# Interface changes in a minibinder against a bacterial SnoaL-like domain protein

The target is a bacterial SnoaL-like domain protein.

Target sequence: MTLTKAETVQKENISDAEIVARGWDAVARGDWDTLISDYCEDMIFVMPGQDDVLEGKASFRNALNNLGTALPVGFEITSIRHIGELGEVVSIIEWKSDKVPGGSQLAVLFRLKDAKVLEERWFIDTEQWKAAF

Starting binder sequence: MKLTEEQAEELIEEMKKVQEEYMKKHGGKEGGPFFFLQIFEFARAAEMAKTGADDDEILDLFDNYNYSSEKGKEVQKLLKDEFKKALKRIKQ

Co-folded model of the target and the binder:
Amino acid sequence: MTLTKAETVQKENISDAEIVARGWDAVARGDWDTLISDYCEDMIFVMPGQDDVLEGKASFRNALNNLGTALPVGFEITSIRHIGELGEVVSIIEWKSDKVPGGSQLAVLFRLKDAKVLEERWFIDTEQWKAAF
Amino acid sequence: MKLTEEQAEELIEEMKKVQEEYMKKHGGKEGGPFFFLQIFEFARAAEMAKTGADDDEILDLFDNYNYSSEKGKEVQKLLKDEFKKALKRIKQ
Repeated sequence: MTLTKAETVQKENISDAEIVARGWDAVARGDWDTLISDYCEDMIFVMPGQDDVLEGKASFRNALNNLGTALPVGFEITSIRHIGELGEVVSIIEWKSDKVPGGSQLAVLFRLKDAKVLEERWFIDTEQWKAAF
Repeated sequence: MKLTEEQAEELIEEMKKVQEEYMKKHGGKEGGPFFFLQIFEFARAAEMAKTGADDDEILDLFDNYNYSSEKGKEVQKLLKDEFKKALKRIKQ
């Protein structure tokens, strides 16, 4: 009656790829609280070129908060698709910004436990990411 | 008091230099993930300073990341201390 197609999906068993996909929908809206509702409290966040990781959902939320105020001007995800199941999903992303108008790519590995993200790991061209800012 | 846009940009650039010097001294890599997370941290802190947030509130931002290593934790303490000095100097 009041349920939309998206609300109906929330009440059904959803695949790991669908959990990841709805997370990226939340990212597109800048809705960090909705995004992290699918994350484990003890998750880790990993980006390329480091020996260290951010530990914990609160640290990750703070990183997203900082990113949200400093996103590149004109940042847009122009294409996204998800590959995988059974606790491992990779998102293949095309993105652009005003300073990177030809676009760039991002791959993100998600490891899930009990339908919540335990690990998020980025594979990104850091030179192009730096150039976007 | 509120920082101007120019003062905020100067603050961020000063902190980027602090970060670069640390990386050169300790073998860190420019462009690595904590490099960007720290730059976003500087940008957020500088934005807070432009809106007139209290200095202690701004500085608390530097305590919000939980790094996995003692080295990462030590770097955050260094950056917090250096940001405090830079903020004080720029506000003079």

All structures and binding outcomes described here are computed predictions rather than measurements.

## Binder helices 2 and 3 and the loop following helix 3

The first design makes the change L61A in binder helix 3, where the leucine only grazes target N66. Predicted binding is essentially unchanged, and the starting sequence remains the baseline. The alanine has no consistent contact with the target, which suggests that the leucine adds little to the interface.

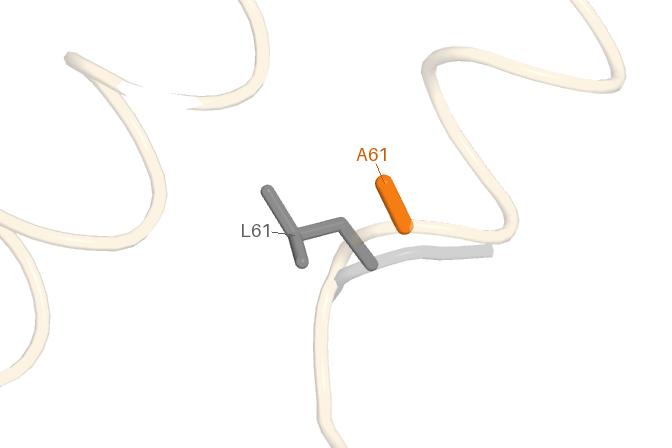
Close-up of L61A with the old binder laid onto the new pose, the old side chain in gray and the new in orange; target residues, blue in close-ups, are too distant to be drawn here. Here and below, any dashes link polar atoms that lie close in one sampled model; the text goes by what most predictions agree on, which may be fewer bonds.

L61F replaces the same peripheral leucine with an aromatic ring. This design is inferior by the score and is set aside. The binder can no longer be placed on the target with confidence. Since alanine is tolerated, added bulk may be the difficulty.

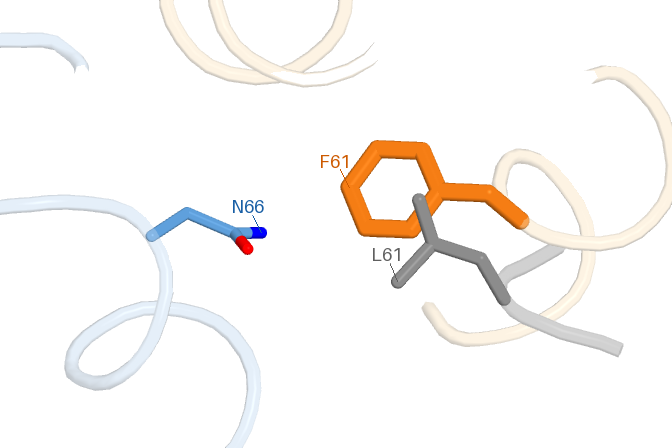
L61F is shown with target N66.

The next design combines L37F and Y65I. In binder helix 2, L37 rests on target L54, while binder loop residue Y65 contacts target L54, N62 and A63 and hydrogen-bonds to target N66. Predicted affinity increases, and both changes enter the baseline. F37 reaches target F45, M47, L54 and A63, and I65 sits against target L54, S59 and A63 without the hydrogen bond. Fuller coverage of this nonpolar patch probably outweighs the lost bond, although neither change is tested alone.

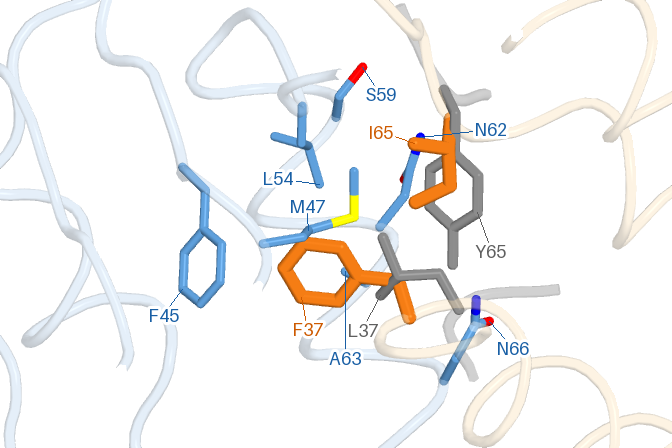
Y65I and L37F are shown with target F45, M47, L54, S59, N62, A63 and N66.

A43L and N64R alter a binder alanine touching target F133 and an asparagine that lies against target N62 and bonds to it through the backbone. The design is level with the baseline by the score and is not adopted. L43 contacts target A70 instead, and R64 keeps both interactions with target N62, plausibly because a backbone bond depends little on the side chain.

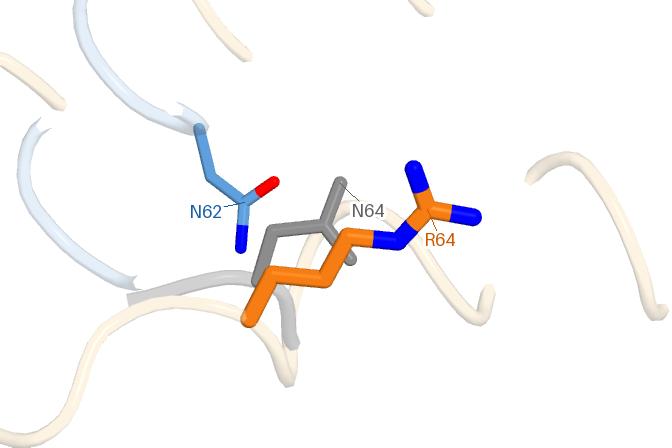
N64R is shown with target N62.

F40D puts an aspartate in place of the helix 2 ring that lies against target N66, L67, W129 and F133. The change is predicted to weaken binding, so F40 stays. No reliable binding geometry emerges. A likely reason is that a short, charged side chain is costly to bury on this largely hydrophobic surface.

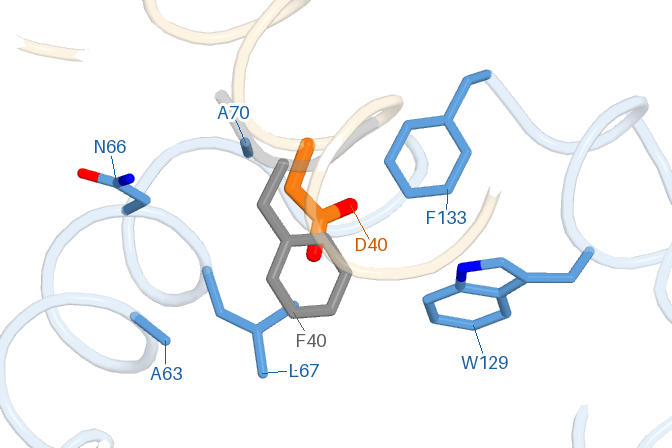
F40D is shown with target A63, N66, L67, A70, W129 and F133.

## The target surface around M47 to L54

P33T changes the start of binder helix 2, where the proline touches target Q50. Predicted binding is stronger, and T33 joins the baseline. The threonine hydrogen-bonds to the backbone of target M47 and D52 and contacts target V53 and L54. Unlike proline, it can donate hydrogen bonds, which may explain a gain that comes despite the loss of links from binder K16 and E20 to target K130.

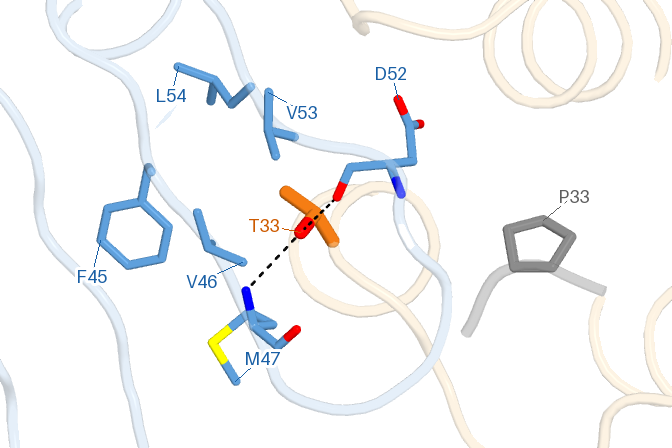
P33T is shown with target F45, V46, M47, D52, V53 and L54, with the old binder laid onto the new pose.

Y67N replaces a binder loop tyrosine that leans on target D52. Predicted affinity decreases, and the tyrosine is retained. N67 only brushes target V53, and neighboring binder S68 loses its hydrogen bonds to target D52. The ring may help hold this loop against the target.

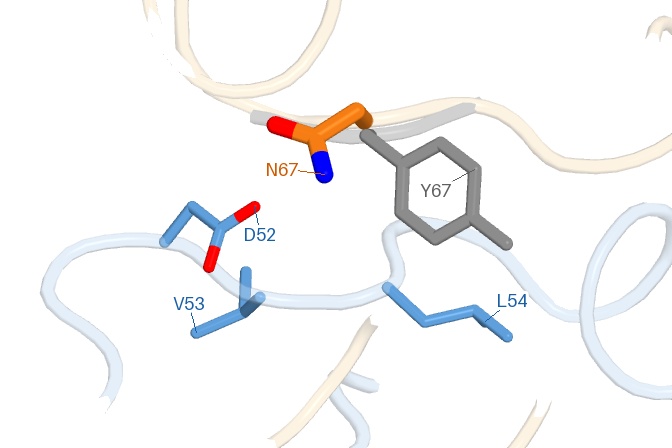
Y67N is shown with target D52, V53 and L54.

K16W and I65F are made together. Binder K16, in helix 1, hydrogen-bonds to the backbone of target F133, and I65 contacts target L54 and A63. The design is far inferior by the score, and neither change is kept. W16 meets target K130 and F65 adds target N62, but binder T33 loses its bonds to the target backbone. The larger residue at 65 may disturb that nearby fit, though W16 could also be responsible.

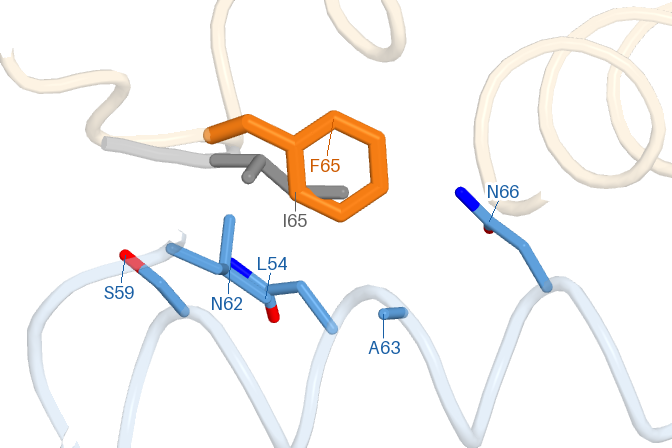
I65F is shown with target L54, S59, N62, A63 and N66.

## The aromatic face of binder helix 2 and nearby loops

F36W and F40Y exchange rings one helical turn apart. Binder F36 touches target F45, M47, W122 and W129, and F40 touches target N66, L67, A70, W129 and F133. Predicted binding is much stronger, and the pair is carried forward. W36 spans target M47, T126, W129, K130 and F133, while Y40 keeps most of the old packing and hydrogen-bonds to target W129. Binder E20 regains its salt bridge to target K130, and the backbones of binder K29 and G32 bond to target Q50 and P48, respectively. A broader ring and an added hydroxyl appear to suit this surface, but their shares of the gain cannot be separated.

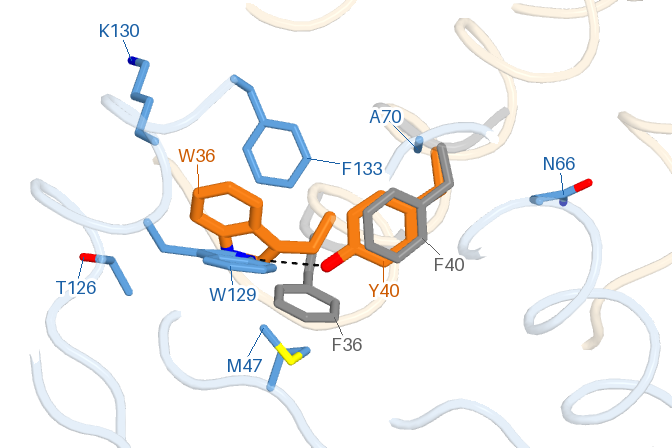
F40Y and F36W are shown with target M47, N66, A70, T126, W129, K130 and F133.

E41D shortens a binder glutamate that skims target N66, while I65Y restores the original tyrosine where isoleucine contacts target L54 and A63. Predicted affinity decreases sharply, and the baseline stands. D41 remains marginal. Y65 recovers its hydrogen bond to target N66, but binder Y40 loses contact with target A70 and binder N66 loses a bond to target E55. As with F65, a ring here may unsettle its neighbors, although an effect of aspartate on the helix is also possible.

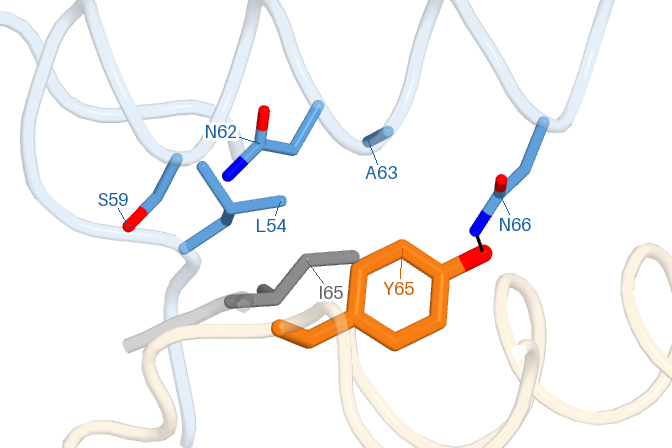
I65Y is shown with target L54, S59, N62, A63 and N66.

G32Q and S69W affect two binder loops. G32 forms a main-chain bond with target P48, and S69 bonds to target D52 through both backbone and side chain. Predicted binding is much weaker, and both changes are discarded. Q32 scarcely reaches target G49, and W69 lies against target D51. The loss of hydrogen bonds at either site could account for the decline.

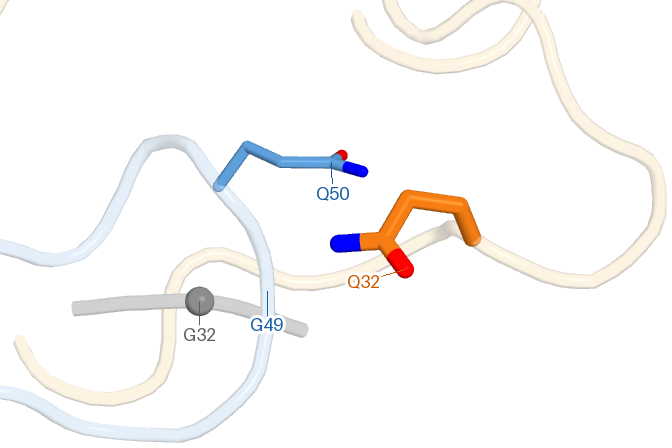
G32Q is shown with target G49 and Q50, with the old binder laid onto the new pose.

Y40A is paired with N64S. Binder Y40 contacts target N66, L67, A70 and F133 and bonds to target W129, while binder N64 engages target N62. By the score the design is far inferior, so it is dropped. S64 preserves the asparagine's contacts, whereas A40 reaches only target N66 and L67. Removal of the ring is therefore the more likely cause.

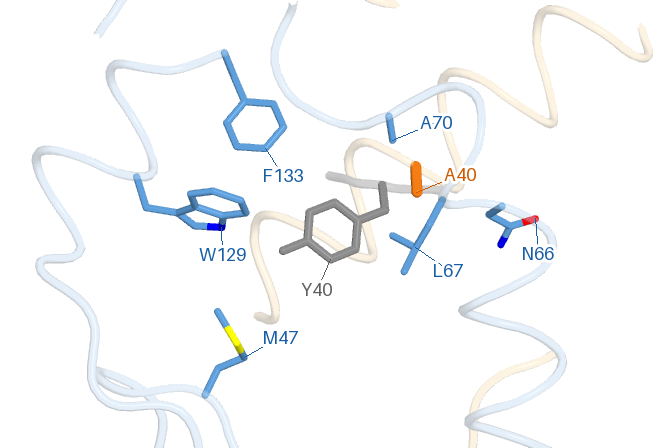
Y40A is shown with target M47, N66, L67, A70, W129 and F133.

K16Y and Y40Q replace a binder lysine now in only slight contact with target F133 and the same tyrosine bonded to target W129. The pair is predicted to weaken binding greatly and is not retained. Y16 finds no stable partner, and Q40 touches only target L67. Glutamine can form hydrogen bonds but probably cannot supply the flat packing surface of a ring.

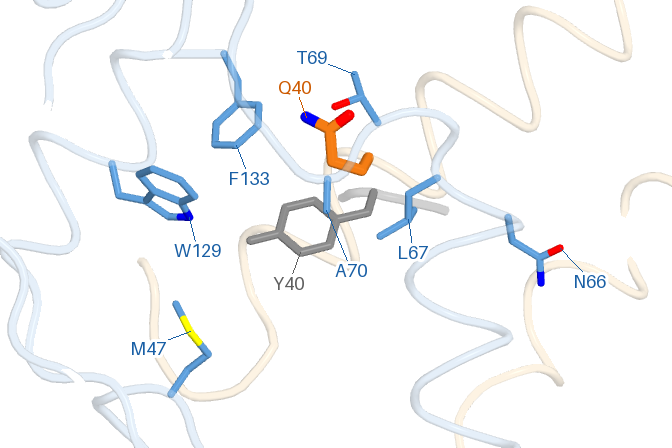
Y40Q is shown with target M47, N66, L67, T69, A70, W129 and F133.

F37D and Y40H change the binder phenylalanine on target F45, L54 and A63, together with the tyrosine beside target W129. Predicted affinity decreases steeply, leaving the baseline as it is. H40 keeps a hydrogen bond to target W129 and most of the packing, but D37 hardly reaches target L54. A carboxylate facing the nonpolar patch is the likelier problem, though histidine may contribute.

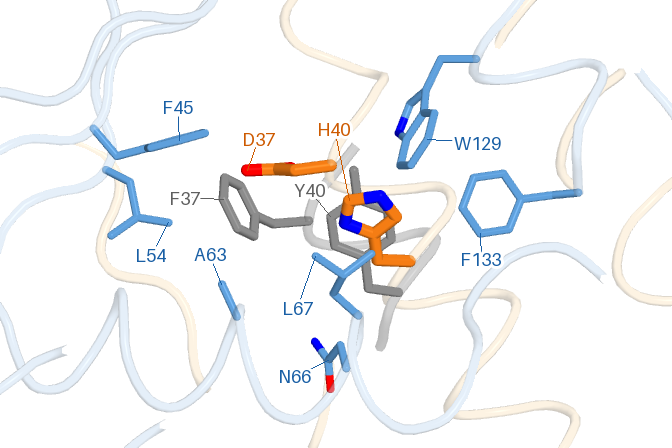
Y40H and F37D are shown with target F45, L54, A63, N66, L67, W129 and F133.

G32A adds a methyl group to the binder glycine bonded to target P48, and F37M substitutes a flexible chain for the ring on target F45, L54 and A63. The design is markedly inferior by the score and is not taken forward. Its placement on the target is too uncertain for contacts to explain the result.

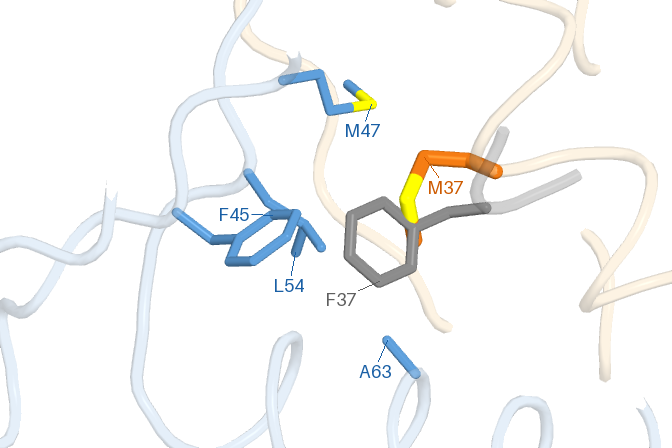
F37M is shown with target F45, M47, L54 and A63.

Y40F removes the hydroxyl from the binder ring bonded to target W129, and N64Q lengthens the side chain on target N62. Predicted binding is far weaker, so Y40 and N64 remain. Q64 makes the same contacts as before. F40 still meets target L67, A70 and F133 but loses target N66 and the bond to W129. This points to a role for the hydroxyl, although the paired change prevents a firm assignment.

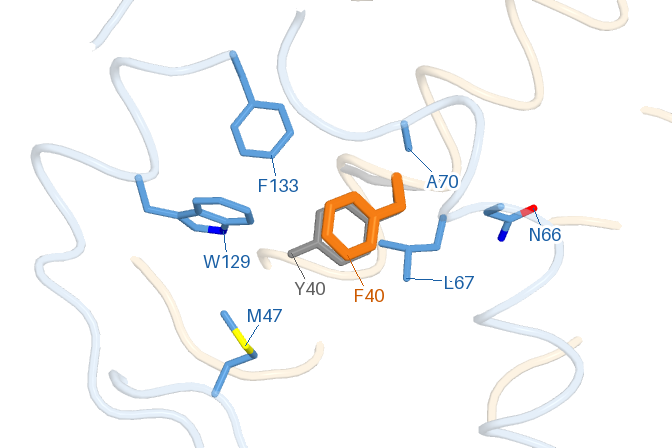
Y40F is shown with target M47, N66, L67, A70, W129 and F133.

G32Y and R44T replace the binder glycine at target P48 and an arginine that bonds to target N66 and lies against target N66 and T69. Predicted affinity decreases greatly, and neither change is adopted. T44 keeps the arginine's partners, but Y32 settles on target Q50 and D52, the binder shifts, and the salt bridges from binder E20 and E30 to target K130 disappear. This loop may need glycine's small size or backbone freedom, which would also fit the Q32 and A32 designs.

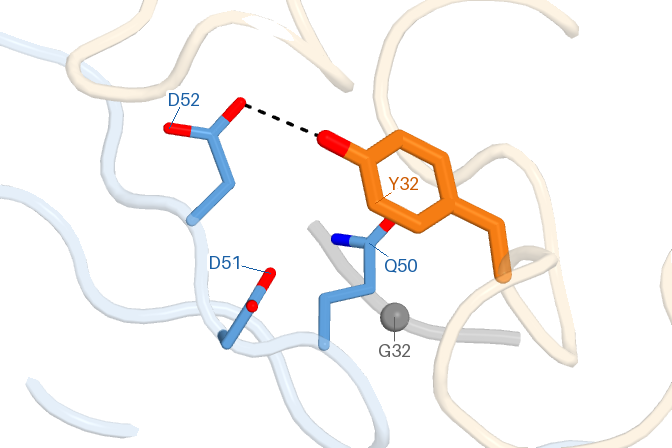
G32Y is shown with target Q50, D51 and D52, with the old binder laid onto the new pose.

## The whole interface

The best design overall carries P33T, F36W, L37F, F40Y and Y65I. Its predicted binding is much stronger than that of the starting binder, and its interface is modelled with confidence.

Final binder sequence: MKLTEEQAEELIEEMKKVQEEYMKKHGGKEGGTFFWFQIYEFARAAEMAKTGADDDEILDLFDNINYSSEKGKEVQKLLKDEFKKALKRIKQ

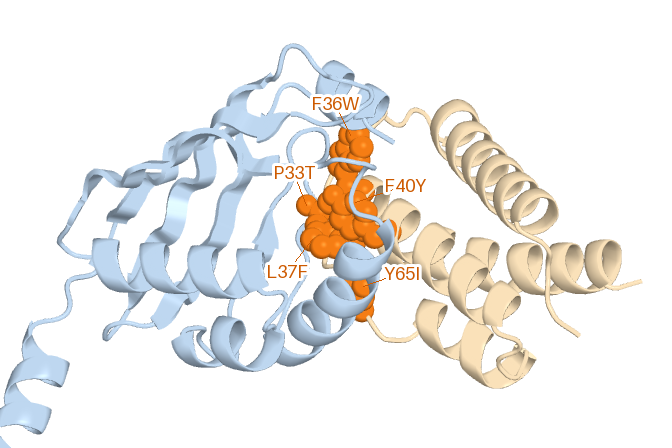
The final complex is shown with the target in pale blue, the binder in pale orange and the side chains that differ from the start as orange spheres.

The predictions favor an aromatic face on binder helix 2: tryptophan at 36 against target M47 and the region around W129, phenylalanine at 37 on target F45, L54 and A63, and tyrosine at 40, which combines packing with a hydrogen bond to target W129. A compact hydrophobic residue such as isoleucine at binder position 65 helps cover target L54 and A63.

Around this core, they favor polar contacts, many involving backbone atoms. Binder T33 bonds to target M47 and D52, binder G32 to target P48, and binder N66, S68 and S69 to the target stretch from D52 to E55, with binder Y67 apparently supporting that loop. Acidic binder residues E20 and E30 pair with target K130.

The predictions disfavor aspartate at binder position 40, phenylalanine at 61 and asparagine at 67. With less certainty, because the changes come in pairs, they also argue against replacing binder G32, F37, Y40 or S69, and against an aromatic ring at 65.